# Designing a minibinder for ribosome-binding factor A

The target is ribosome-binding factor A from Actinomycetota.

Target sequence: MSEPNQRMRRVNSIVRAILAREVEMLDDARLNLVSITGVDTAPNLRTATVYLSALDMSGIDEVVDTLNSNTHRFQAVLGREVRMKYTPVLTFEADPAVISAERIERLLRDLGEEE

Starting minibinder: SLIDEIIRTYKREMPQLLAIEIDKLKRAMATGDGGEADRLERQAQTVFAMETTLYNTVTYIVRKLLA

This is the structural model for those sequences.
Amino acid sequence: MSEPNQRMRRVNSIVRAILAREVEMLDDARLNLVSITGVDTAPNLRTATVYLSALDMSGIDEVVDTLNSNTHRFQAVLGREVRMKYTPVLTFEADPAVISAERIERLLRDLGEEE
Amino acid sequence: SLIDEIIRTYKREMPQLLAIEIDKLKRAMATGDGGEADRLERQAQTVFAMETTLYNTVTYIVRKLLA
């Protein structure tokens, strides 16, 4: 019997891989070079958070909004391809580790303007 | 343009690489043999790390061409 931590790593890995494939298959220029950097699925399988990076992180909010408006497509694919008790409700978010360099540069610029 | 071709090639190749990883992960989830499941997951993680490296390389090249 697998340990719960190992089971959840496998769930996170398969969800990440399937969603990454589906994002690359979308014909939407706003989603060019969007990468899923991680998935965090709740142990009860009812919810999952999906982390993103994109070529242009200044436009990441639009990418997040676009993907969150399409969650039904992604949930349908998961339900077809993976045997899970529940198909999790997906929330897409910008990966905070990827954002930080741009945000730090912007914050420093704004502080310089105050002077 | 060269940037368009780089993006087109990446979008063509990435689903194929992910399909291989998906198959390995599906087998690992179905395996009743924990040792075999661990082996398959490690192989998939290696492929996934290579995919991440490819994405970062393509992104770096595109950013340099736009600068």

All structures and binding outcomes here are predictions drawn from scored models of the interface, not measurements.

## K11R

The starting design is the first baseline. Its Lys11, in helix 1, forms a salt bridge with target Glu24 and a hydrogen bond to that residue's backbone. With arginine there, the candidate scores far below the baseline and has no reliable docked model. The positive charge survives, so lysine's size or bonding geometry probably matters too.

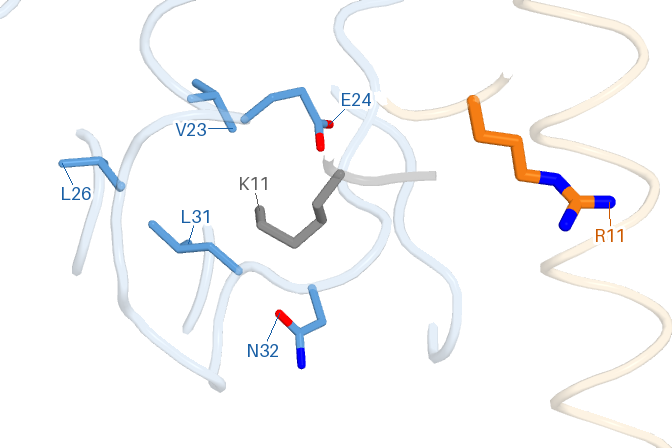
K11R overlaid on the baseline pose near Glu24 and Asn32, with the old side chain gray, the new one orange and target residues blue. Here and below, any dashes link polar atoms that lie close in one sampled model; the text follows the consensus of the predictions, so the two can differ.

## K11E

Glutamate now replaces the same lysine, the partner of target Glu24. This candidate is far inferior by the score, and its placement on the target is uncertain. Two carboxylates would likely repel, and glutamate cannot donate lysine's hydrogen bond.

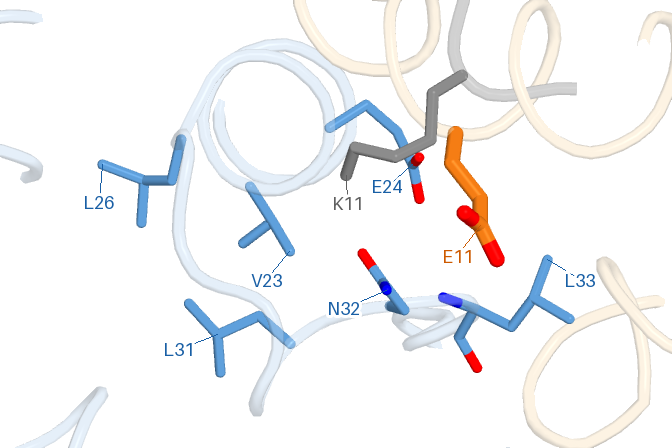
K11E overlaid on the baseline pose near target Glu24, Asn32 and Leu33.

## P15M

Binder Pro15, within helix 1, lies against target Glu24 and Met25. The methionine candidate scores above the baseline and takes its place.

The binder shifts, and Met15 touches target Ala20. Binder Asp4 reaches target Leu33, Arg8 hydrogen-bonds to target Asn32, and Lys11 moves its backbone hydrogen bond from target Glu24 to Val34. Binder Tyr10 and Leu18 leave target Leu33 and Ala20, respectively. Methionine suits a helix better than proline and offers a flexible nonpolar chain, either of which may help.

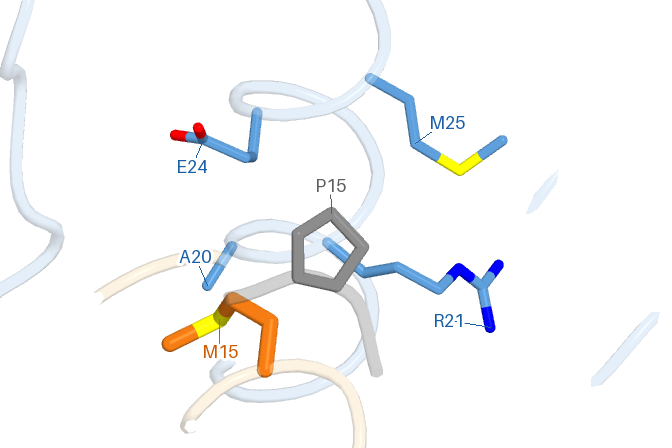
P15M with target Ala20, Arg21, Glu24 and Met25.

## L25F

Further along helix 1, binder Leu25 rests on target Ile14. Phenylalanine proves inferior by the score. The ring still meets Ile14, but binder Ile22 and Lys26 lose touch with it, and Lys11 loses its salt bridge to target Glu24. The bulkier side chain may displace its neighbors, at a cost that new contacts elsewhere along the helix do not repay.

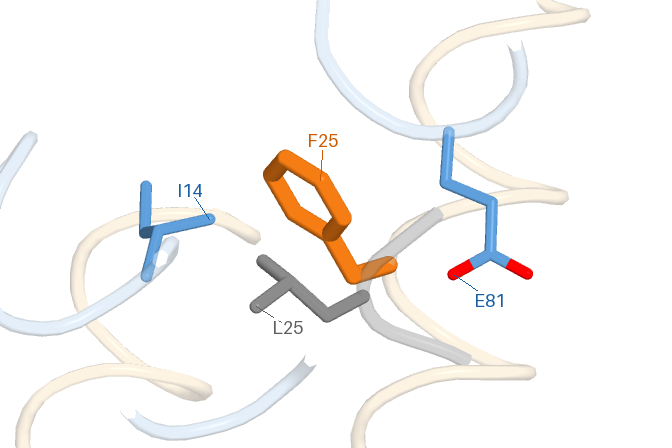
L25F near target Ile14 and Glu81, with the old binder overlaid on the new pose.

## E41V

In helix 2, binder Glu41 lies against target Arg9 and Arg10 and hydrogen-bonds to Ser13. Valine scores far below the baseline, leaving no dependable model of the complex. A short, nonpolar side chain can neither complement the arginines nor bond to the serine, which plausibly explains the drop.

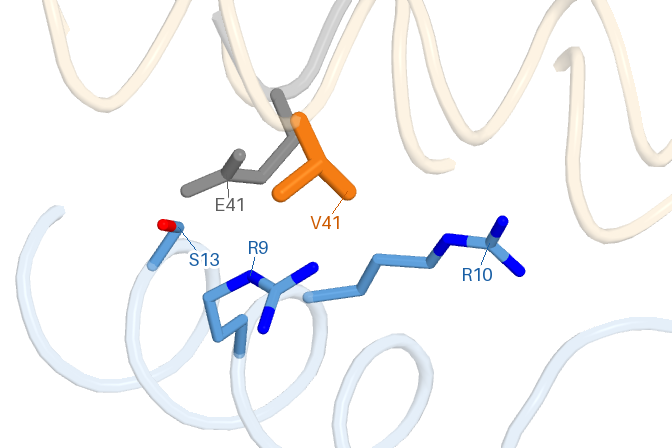
E41V overlaid on the baseline pose beside target Arg9, Arg10 and Ser13.

## K26R

Binder Lys26, in helix 1, touches target Ile14 and hydrogen-bonds to the backbone of Glu81. By the score, the arginine candidate is far inferior, and its docking is unresolved. The broad guanidinium group may not fit where lysine's compact tip does.

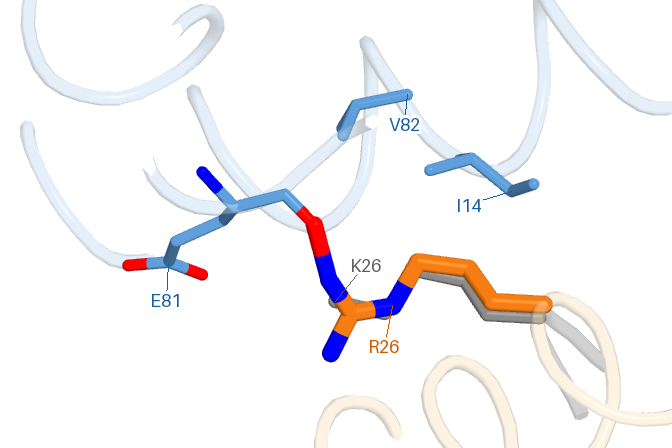
K26R with target Ile14, Glu81 and Val82.

## I22L

Binder Ile22 sits against Ile14 and Ala17 on a target helix. Its isomer, leucine, scores far below the baseline and cannot be placed with confidence. Since size and hydrophobicity barely change, the position of the side chain's branch may be what counts.

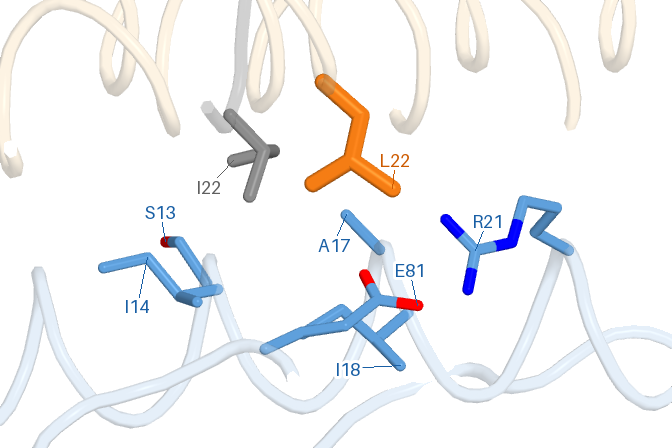
I22L with target Ile14, Ala17, Ile18 and Arg21.

## F48Y

The ring of binder Phe48, in helix 2, covers target Ser13, Arg16 and Ala17. Tyrosine is far inferior by the score, with no trustworthy pose. Its added hydroxyl may lack room or a hydrogen-bonding partner.

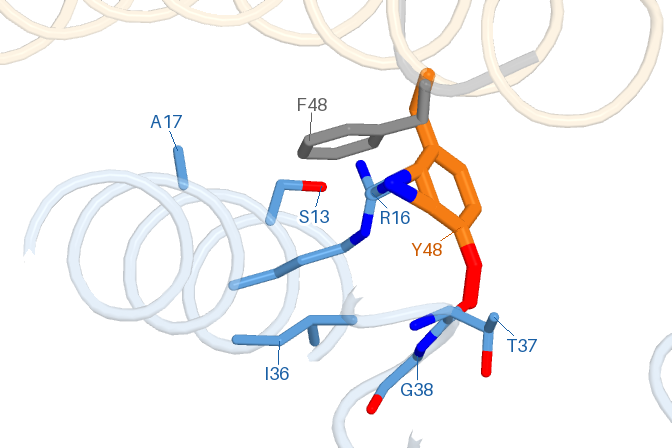
F48Y with target Ser13, Arg16, Ala17 and Ile36.

## I7V

Near the start of helix 1, binder Ile7 contacts the target's loop residues Leu33 and Leu55. Valine scores above the baseline, so this replacement is carried forward with P15M. It touches the same two leucines with one carbon fewer. The smaller group may fit more comfortably, though the contacts themselves do not explain the gain.

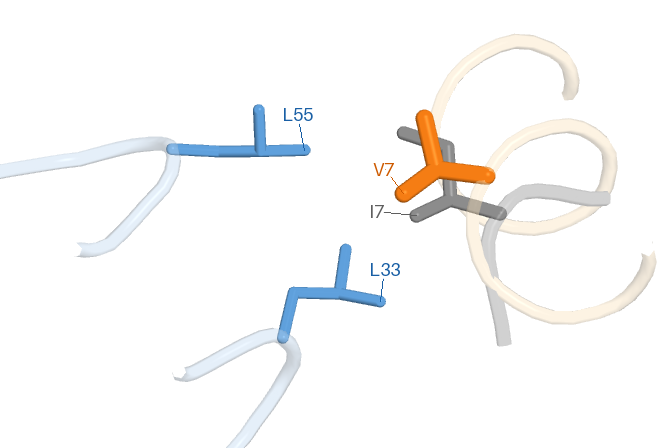
I7V with target Leu33 and Leu55.

## F48W

Tryptophan replaces binder Phe48 over target Ser13, Arg16 and Ala17. The candidate scores far below the baseline and yields no convincing complex. Taken with tyrosine, this suggests little tolerance for a larger or more polar ring.

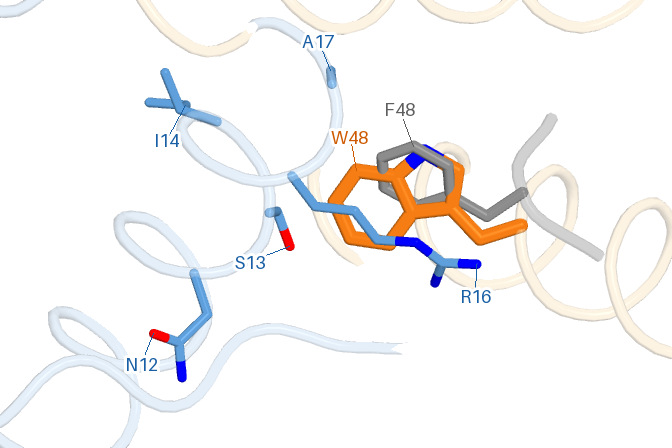
F48W with target Asn12, Ser13, Arg16 and Ala17.

## Q45N

Binder Gln45, in helix 2, hydrogen-bonds to target Ser13. Changing it to asparagine gives a candidate far inferior by the score. The shorter amide only grazes Ser13, while binder Ile22 and Lys26 slip off target Ile14, with Ile22 now meeting Ile18 and Arg21. Glutamine's extra reach seems necessary for the hydrogen bond.

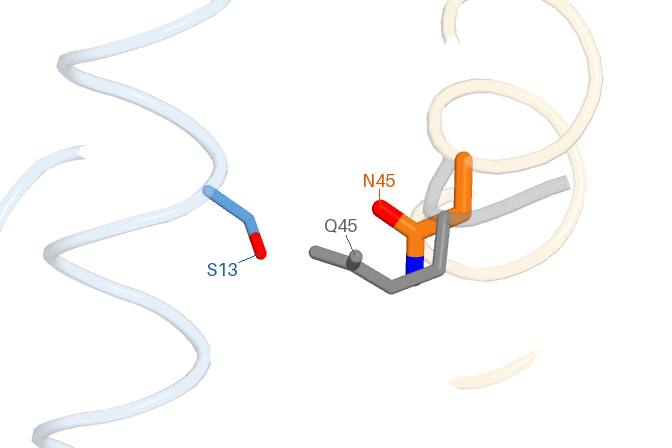
Q45N with target Ser13.

## K26E

This replacement reverses the charge of binder Lys26, which contacts target Ile14 and the Glu81 backbone. The result scores far below the baseline. Glu26 still touches Ile14 but bonds to the backbone of target Arg83 instead, and binder Tyr55 loses contact with target Leu55. An acidic group near Glu81 is probably a poor substitute for lysine's amine.

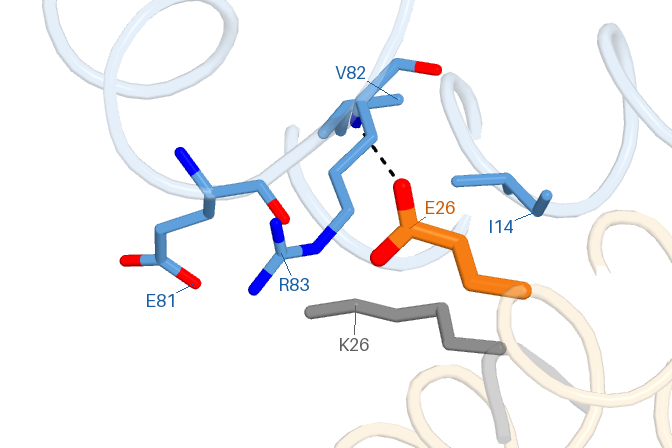
K26E with target Ile14, Glu81, Val82 and Arg83.

## K26V

Valine is next in place of binder Lys26, beside target Ile14 and Glu81. It is far inferior by the score, and no pose emerges reliably. Valine is short and has no side-chain hydrogen-bond donor. Together, the replacements here suggest a need for both lysine's slender chain and its amine.

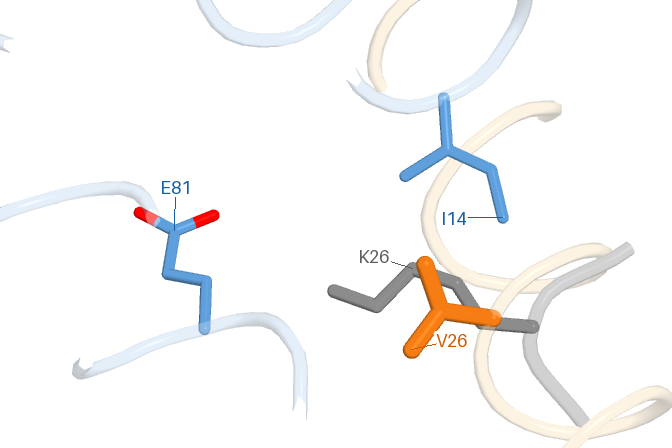
K26V with target Ile14 and Glu81.

## Q45K

Lysine replaces binder Gln45, the hydrogen-bond partner of target Ser13. This candidate scores far below the baseline, with its docking left in doubt. Positive charge may be unwelcome near the target's Arg9, Arg10 and Arg16. Considering asparagine as well, the site appears to prefer a neutral polar group of glutamine's length.

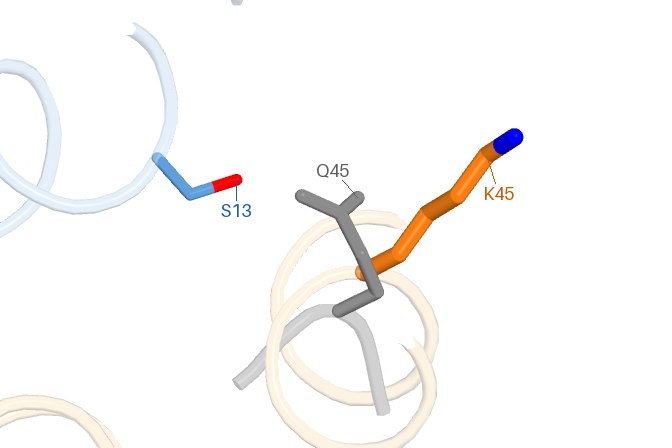
Q45K with target Ser13.

## Y55F

Binder Tyr55, in helix 2, contacts target Leu33, Ser35, Ala54 and Leu55 and hydrogen-bonds to the Leu33 backbone. Without the hydroxyl, the phenylalanine candidate is inferior by the score. Its ring keeps those neighbors and adds target Ser53, but the hydrogen bond disappears, as does a distant one between binder Asp38 and target Gln6. The hydroxyl likely helps anchor the helix.

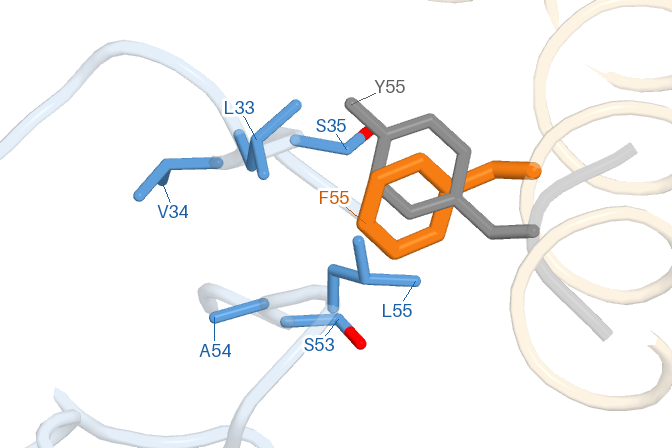
Y55F with target Leu33, Ser35, Ser53, Ala54 and Leu55.

## E51Q

Binder Glu51, also in helix 2, hydrogen-bonds to Ser35 on a target strand. The glutamine candidate scores far above the baseline and succeeds it, retaining I7V and P15M.

Gln51 bonds to target Arg16 instead, and the binder shifts. Val7 meets target Asn32, Tyr10 returns to target Leu33, and Lys11 regains the backbone of target Glu24 in place of Val34. The contacts that binder Asp4 and Arg8 gained with P15M are lost. A neutral amide may be easier to bury than a carboxylate, although the gain could also come from the overall repositioning.

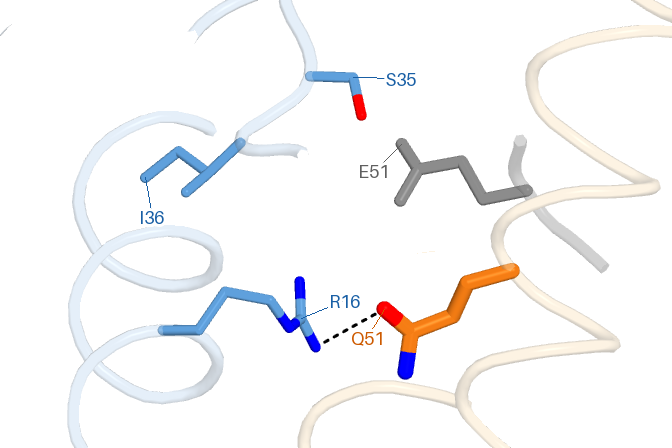
E51Q with target Arg16, Ser35 and Ile36.

## K11L

Leucine replaces binder Lys11, which again holds target Glu24 through a salt bridge and a backbone hydrogen bond. The candidate falls far below the baseline in score and lacks a credible docked structure. Leucine can make neither interaction. With arginine and glutamate also disfavored, both lysine's charge and its shape appear to matter.

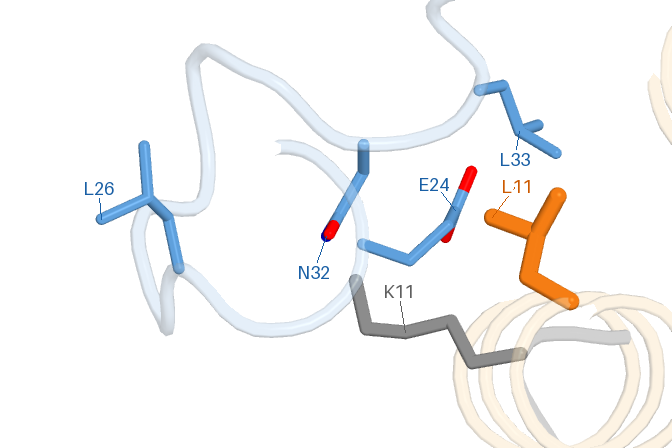
K11L overlaid on the baseline pose near target Glu24, Leu26, Asn32 and Leu33.

## The resulting design

The best design is I7V+P15M+E51Q. It scores far above the starting design, and its interface is predicted with confidence.

Final sequence: SLIDEIVRTYKREMMQLLAIEIDKLKRAMATGDGGEADRLERQAQTVFAMQTTLYNTVTYIVRKLLA

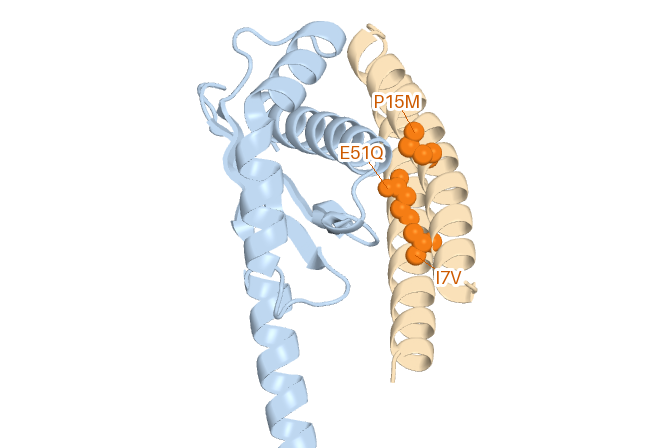
The final complex, with the target pale blue, the binder pale orange and the side chains that differ from the start as orange spheres.

## What this target wants from a binder

Along binder helix 1, the predictions favor closely fitted nonpolar side chains and specific lysines. Val7 meets target Asn32 and Leu33, Met15 lies against Arg21, Glu24 and Met25, and Ile22 and Leu25 cover the target helix from Ser13 to Arg21. Lys11 and Lys26 form salt bridges with target Glu24 and Glu81, respectively.

Along helix 2, the predictions favor an acid at position 41, facing target Arg9 and Arg10, and glutamine at 45 and 51, where hydrogen bonds to target Ser13 and Arg16 are modeled. They also favor phenylalanine at 48, against target Arg16, and tyrosine at 55, bonded to the backbone of target Leu33 and Ala54. Binder Thr59, Val62 and Arg63 contact target Leu55, though no candidate tests them.

The predictions argue against proline at 15, larger rings at 48, phenylalanine at 25, and removing the polar groups at 41 or 55. They also caution against assuming that similar residues are interchangeable: arginine for either lysine, leucine for Ile22 and asparagine for Gln45 all sharply weaken predicted binding.